Side-chain replacements in a minibinder against a DUF4398 domain-containing protein

The target was a DUF4398 domain-containing protein from Gallionellales bacterium RIFCSPLOWO2_02_FULL_57_47.

Target sequence: MNKLSISAILAVASLSFSAGTMAQNMPKSEYKAAEKNIVAEYKSARVNCASFAGNARDICMAEAKGRDKVAKVELKTRYKPSRESGYQISVAKAEADYAVAKEKCDDRAGKAKKVCLKGAKAALVQAKSDAKAQLLLTLSSDIKAHEGADFVAKEQLKTPGASTTTNK

Starting binder sequence: NSILFKIIKEFIHALRQKLKGAPLDENTKYKIREALDKVEDELKKANPDDPEGLEKLADILEEIYIEFQDNIEEAEND

In silico complex, binder last:
């Protein structure tokens, strides 16, 4: 093992720090570079789909569009993180999965296709409901944690009447 | 029963408590409280096992939360 290999391993451990944007907003230049990579990856994926015919091509295209949509949402939420970031990503993934599932239903006919489409829609509805539940749980926990931290801070710095009784 | 149903109820409660201490005038607090009352009334009528119906209520509740936070920011940044 040479020193470069060991340094690369340690750099991988510090990559979570040097990638730097995972815990903080990414620089605009990094955002623009990532955006160009997403465009290039989508273009390449579309070209690869041209090797398929019929519904296999439609499935391939839906998969490529789904990955592009998810990558764009993930990039936007890394650039401007919010409490809604996880929800937006989960919805993008659910909609991407639905678009692919719909194309796969085209391999069926008649009533079997209708059952397939109903199942795909039901999965989308459930996935969005779960994402919304998680969002509200996160927001509710944030409200409660903020109130608790505020109360604890006032208690620790306690002066007469420093509790929340003087606040509206 | 539905996890979303229970989480909606808990979110309404948390938001009502936050509203009580909010630095907002009484007319604004009343309008937000009225909106929460309407969501809660619709929740009582809702089917707890209907995820699409509950998601619509959750969307309305999220909009109320966003409006509440916007009012807080305006009041603090005057």
């Amino acid at each position: 093992m040479n020193k470069l290999s060991i340094s690369a391993i340690l750099a991988v451990a510090s990559l979570s720090f040097s990638a730097g944007t995972m815990a903080q907003n990414m620089p605009k230049s990094e955002y623009k570079a990532a955006e160009k990579n997403i465009v290039a990856e989508y273009k390449s994926a579309r070209v690869n789909c041209a090797s398929f015919a019929g519904n296999a091509r439609d499935i391939c295209m839906a998969e490529a569009k789904g990955r592009d949509k998810v990558a764009k949402v993930e990039l936007k939420t890394r650039y401007k993180p919010s409490r809604e970031s996880g929800y937006q990503i989960s919805v993008a993934k659910a909609e991407a999965d639905y678009a692919v599932a719909k194309e796969k239903c085209d391999d069926r006919a008649g009533k079997a296709k209708k059952v397939c489409l109903k199942g795909a829609k039901a999965a989308l509805v459930q996935a969005k409901s779960d994402a919304k539940a998680q969002l509200l749980l996160t927001l509710s926990s944030d409200i409660k944690a903020h109130e608790g931290a505020d109360f604890v801070a006032k208690e620790q710095l306690k002066t007469p009447g420093a509790s929340t009784t003087t606040n509206k | 029963n539905s996890i979303l149903f229970k989480i909606i109820k808990e979110f309404i409660h948390a938001l009502r408590q936050k509203l009580k201490g909010a630095p907002l005038d009484e007319n604004t607090k009343y309008k937000i409280r009225e909106a929460l009352d309407k969501v809660e009334d619709e929740l009582k009528k809702a089917n707890p096992d209907d995820p699409e119906g509950l998601e619509k209520l959750a969307d309305i509740l999220e909009e109320i939360y966003i409006e509440f936070q916007d009012n807080i920011e305006e009041a603090e940044n005057d």

All structures and outcomes below were predicted by computation, and none was measured in an assay.

The binder variant I7V+E52K+E55V+A58F was predicted to be severely damaging. In the starting design, the initial template, I7 on helix 1 lay against target A133, L136 and L137. On helix 3, E52 touched target V125, while E55 and A58 met target K132. The variant could not be placed reliably, so the cause remained unclear.

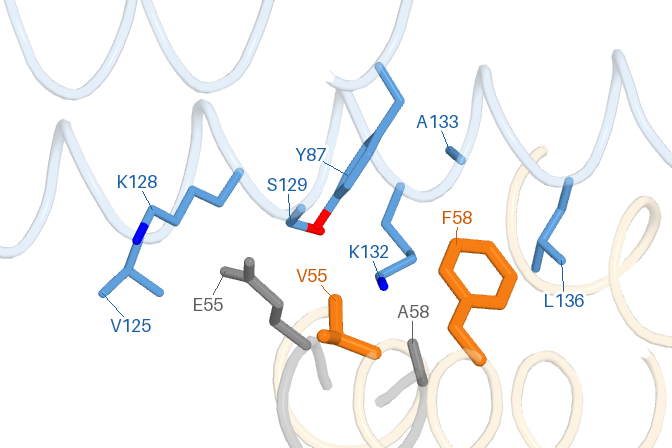
Binder replacements A58F and E55V near target K128, S129 and K132, with old side chains gray, new ones orange and target residues blue. Each close-up shows one of several predicted models, with close polar atoms joined by dashes; the description keeps to bonds found in a majority of the models.

E10K+A14V+K18E+E52M was predicted to be tolerated. Binder position 10 lost its salt bridge to target K144, while V14 reached that lysine as well as I143. Binder E18 met target I143 but approached the similarly charged E147, and M52 stayed against target V125. Added packing may have offset poorer charge pairing. The template was kept.

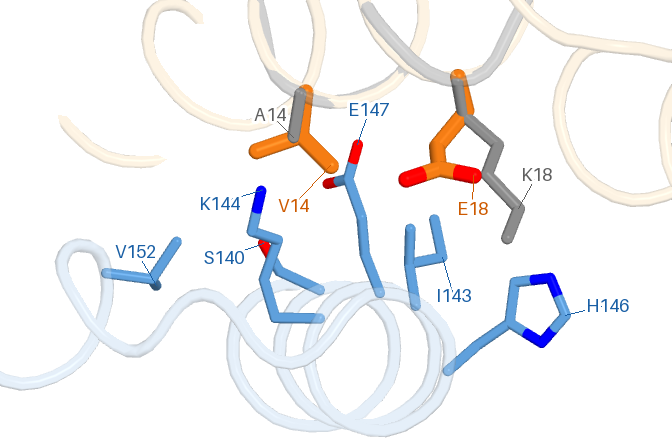
A14V and K18E near target I143, K144 and E147, with the old binder superimposed on the new pose.

F11I+D59S left the modelled interface about as favorable as before. Binder I11 retained target L139 and S140 and exchanged I143 for L136, while binder L15 took up I143. Binder S59 made a hydrogen bond to target K132 in place of a salt bridge. Each position thus kept its hydrophobic or polar role, which may have sufficed. Neither replacement was adopted.

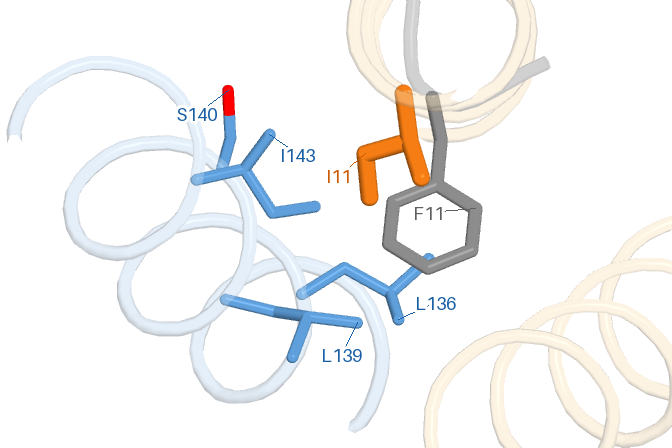
F11I beside target L136, L139, S140 and I143.

E10I+E52D was predicted to be harmless, but was not retained. Binder I10 only grazed target S140, and the shorter D52 largely withdrew from target V125. The salt bridge to target K144 had again disappeared without net cost, suggesting that it was dispensable in this template.

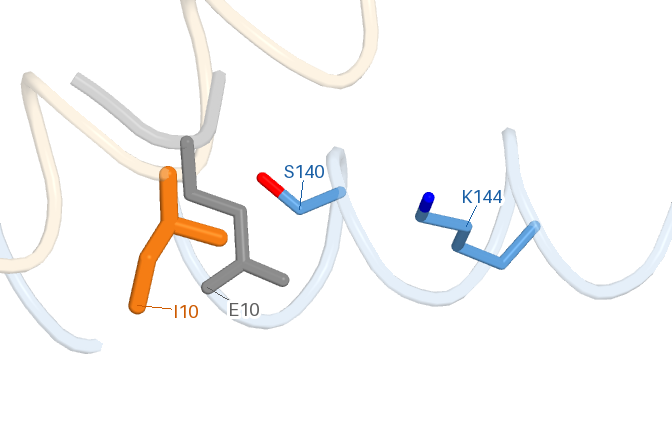
E10I beside target S140 and K144.

L4R+E10L was predicted to destabilize the complex greatly and was discarded. No dependable binding arrangement emerged. Binder L4 had rested on target K132 and A133, where a long, charged arginine might fit poorly. Earlier tolerance at position 10 made L4R the likelier cause, although it was not tested alone.

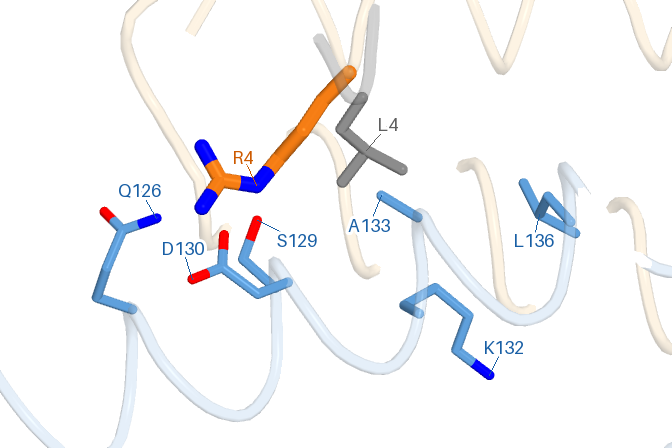
L4R near target S129, K132 and A133, with the variant superimposed on the earlier pose.

R16Y was predicted to be advantageous and entered the template. Neither arginine nor tyrosine at this helix 1 position made lasting contact with the target. Nearby, however, binder F11 gained packing against target L136, and binder L15 and K18 against target I143. The benefit was presumably indirect, perhaps arising from a change in how the helix sat.

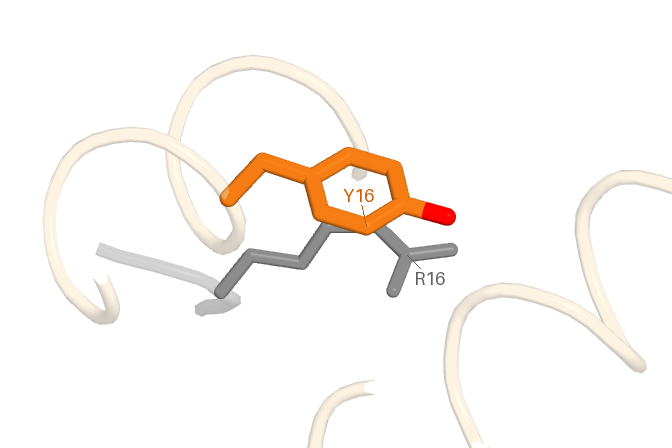
R16Y on the binder, with no target residue close enough to show.

I3V+I8L was expected neither to help nor to hurt. Binder position 3 still only brushed target A133, whereas L8 engaged target L136 more fully than isoleucine had. This extra hydrophobic contact brought no evident gain, and the template stood.

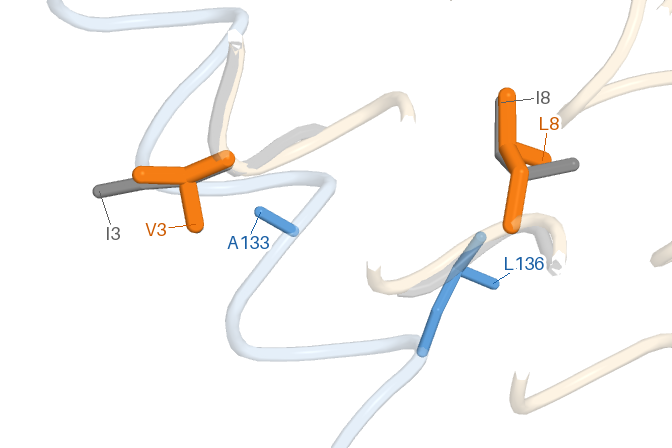
I8L and I3V near target A133 and L136, with the old binder overlaid on the new pose.

With I7M+Y65V, the modelled interface deteriorated sharply, and the variant was dropped. Binder I7 had covered target A133, L136 and L137, and binder Y65 had covered target L139 and I143. Reshaping one side chain and shortening the other may have disrupted packing along this hydrophobic strip, but the variant's placement was too uncertain to tell.

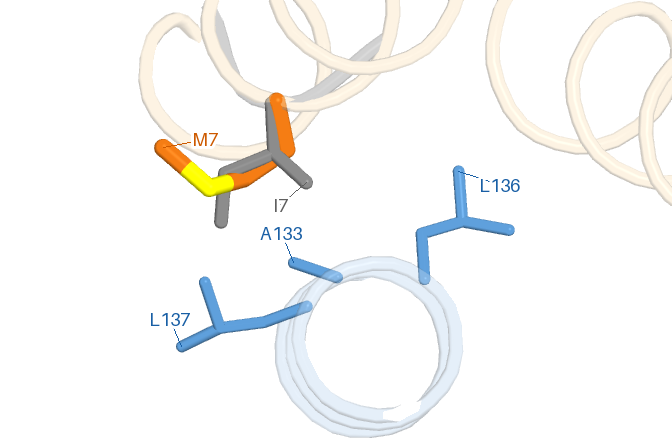
I7M near target A133, L136 and L137, with the variant overlaid on the earlier pose.

I8Y+E52V was predicted to be very harmful and was rejected. Both positions had been marginal contacts; now Y8 pressed on target A133 and L136, and V52 on target V125. However, the binder shifted, and its L4 lost contact with target K132. The bulky tyrosine may have acted as a wedge where leucine had fitted.

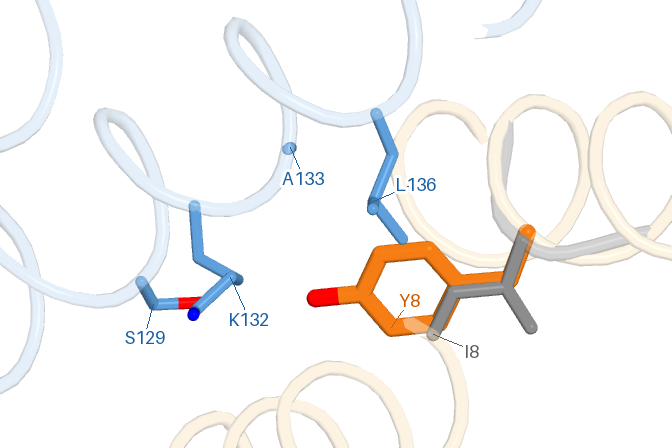
I8Y near target K132, A133 and L136, with the old binder superimposed on the new pose.

E62M was predicted to be tolerated, leaving the template unchanged. Binder E62, on helix 3, had formed a salt bridge with target K132 while lying near the negative target E84. Methionine instead nestled against target L135, L136 and L139, apparently an even trade of mixed electrostatics for hydrophobic packing.

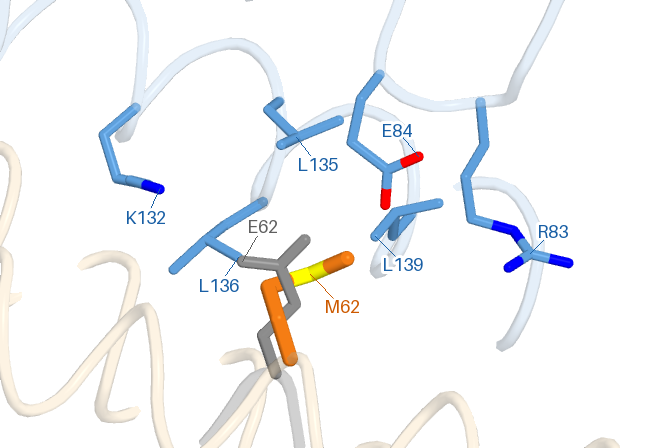
E62M among target E84, K132, L135, L136 and L139.

I66K+Q69E was predicted to stabilize the complex, and both replacements were carried forward. Neither helix 3 position had previously held a target contact. Binder E69 now formed a salt bridge with R83 in a target loop, binder Y65 also leaned on that arginine, and binder E62 gained packing against target K132 and L136. Since K66 still lacked a target partner, the new charge pair was the likelier explanation, though it was not isolated.

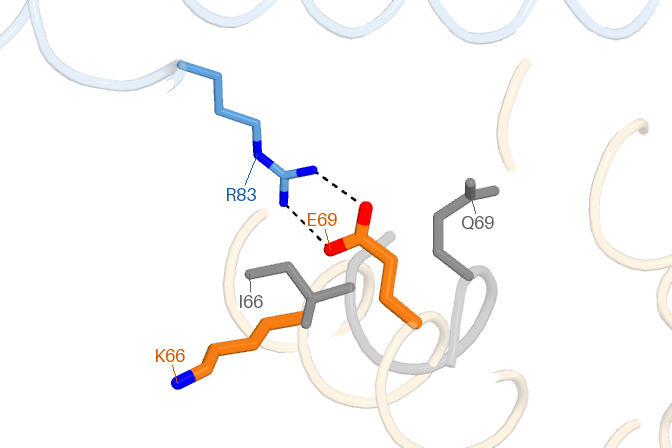
Q69E and I66K with target R83.

E52K alone was predicted to be harmless and was not adopted. The binder lysine gave up packing on target V125 and approached the positive target K121. This tolerance suggested that E52K had not by itself caused the first variant's decline, although the template had since changed.

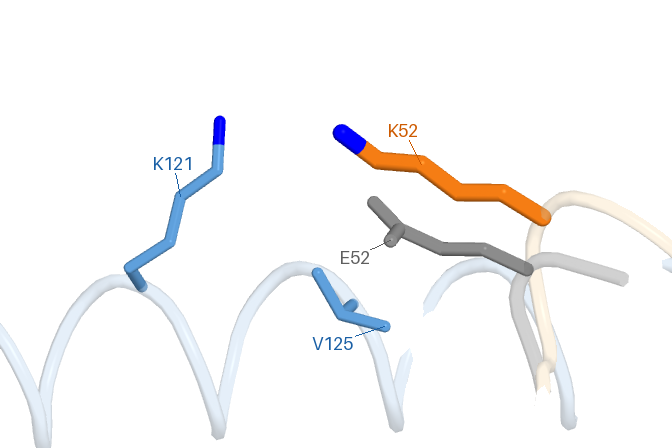
E52K near target K121 and V125.

E10Q+A14R+K18Y+E69Y was expected to hurt substantially and was set aside. Binder R14 brought positive charge beside target K144, and binder Y69 exchanged the salt bridge to target R83 for contact with H146. Binder Y18 lay on target I143 and E147, while Q10 had no stable partner. The binder also moved, bringing its E76 near target D150. Charge repulsion, added bulk and the lost bridge could all have contributed.

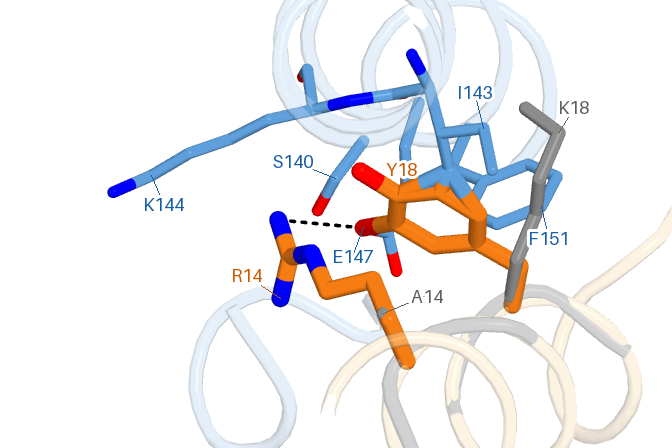
K18Y and A14R near target I143, K144 and E147, with the old binder overlaid on the new pose.

E55L was predicted to be neutral, so the template remained. Binder E55 had touched target K128 and hydrogen-bonded to the backbone of S129. Leucine could not form that bond, but its packing against target K128, S129 and K132 probably compensated.

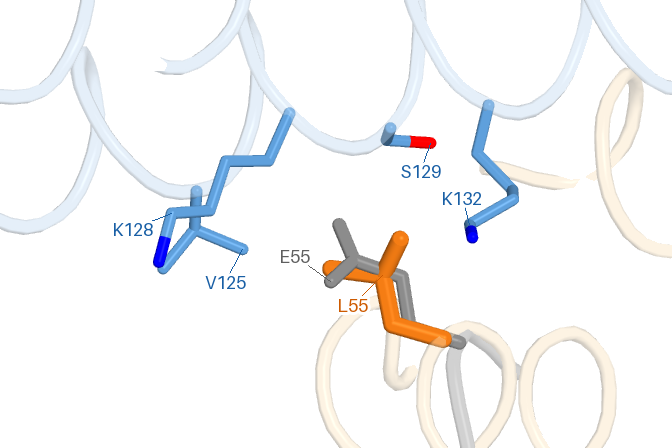
E55L beside target K128, S129 and K132.

The modelled interface deteriorated with E10R+E52D, which was not kept. Binder R10 only skimmed target L137, S140 and K144, D52 lost target V125, and the unchanged binder E55 lost its hold on target K128 and S129. Loosening at the start of helix 3 may have mattered, but E52D had been tolerated earlier, so the effect could not be assigned to it alone.

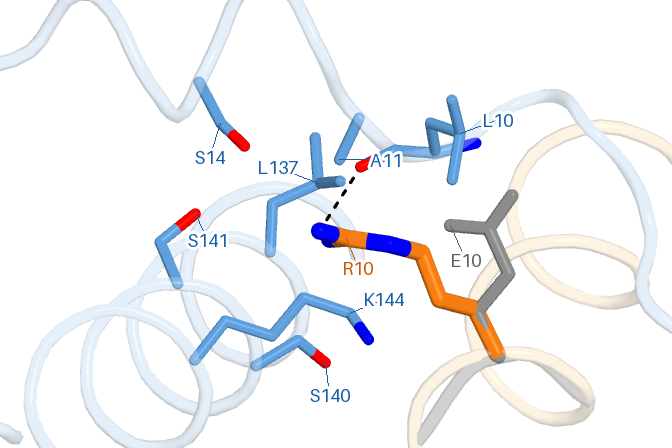
E10R near target L137, S140 and K144, with the old binder superimposed on the new pose.

I7A+K20H+G21H+E40Y was predicted to be helpful and became the template. Binder H21 supplied a hydrogen bond to target E147 where glycine had offered no side chain; H20 and Y40 made no persistent target contact. Binder A7 kept target A133 and L137 but ceded L136 to binder I8. Binder E10 regained its salt bridge to target K144, and binder F11 traded packing on target S140 for a backbone hydrogen bond. A closer fit of helix 1 and the new polar contacts were plausible causes, but no single replacement could be credited.

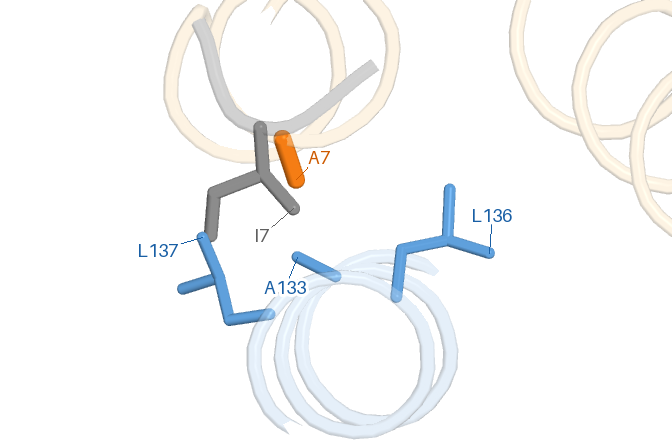
I7A beside target A133, L136 and L137.

A7L+E10L+K18R+E62I was predicted to be damaging and was rejected. Binder L7 reached target L136, R18 extended to target H146 and E147, and I62 met target L135, L136 and L139. Binder K66 also paired with target E84. Against this, the salt bridges from binder E10 and E62 vanished, as did the F11 backbone bond and Y65 packing on target R83. The added contacts apparently failed to repay these combined losses.

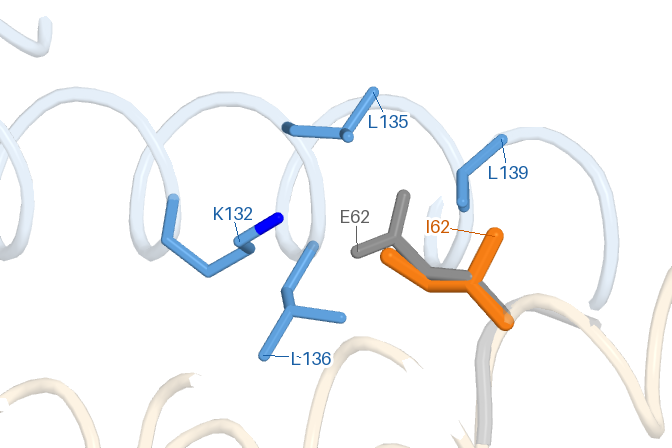
E62I near target K132, L135, L136 and L139, with the old binder overlaid on the new pose.

The best design was therefore I7A+R16Y+K20H+G21H+E40Y+I66K+Q69E, whose confidently modelled interface was predicted to be far better than the starting one.

Final binder sequence: NSILFKAIKEFIHALYQKLHHAPLDENTKYKIREALDKVYDELKKANPDDPEGLEKLADILEEIYKEFEDNIEEAEND

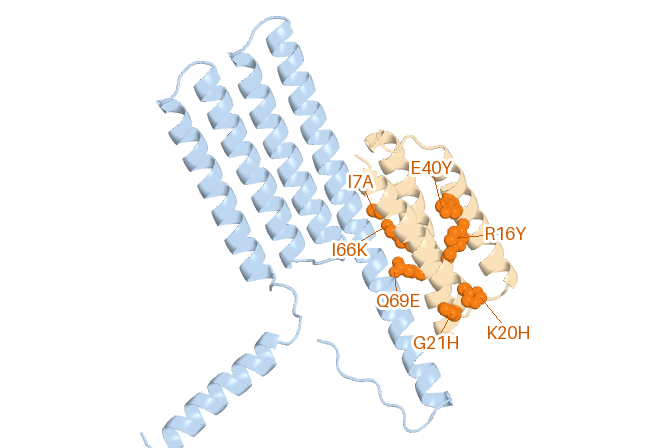
The final complex, with the target pale blue, the binder pale orange and side chains differing from the start as orange spheres.

Overall, the predictions favored a binder that covered the target's helical strip of A133, L136, L137, L139 and I143 with hydrophobic side chains: aliphatic L4, I8 and L15, small A7 and A14, phenylalanine or isoleucine at 11, and aromatic Y65. Around this strip they favored complementary polar groups, with binder D59 and E62 facing target K132, binder E69 facing target R83, and binder H21 facing target E147. Tyrosine at binder position 16 was expected to help without steady contact of its own.

Binder positions 10, 52, 55 and 62 accepted some other side chains, but extra hydrophobic contact there brought no predicted gain. The changes to avoid, all inferred from combined replacements, were positive charge at binder positions 4 or 14, aromatic bulk at 8 or 58, a small side chain at 65, loss of the acid at 69, and simultaneous removal of the salt bridges at 10 and 62.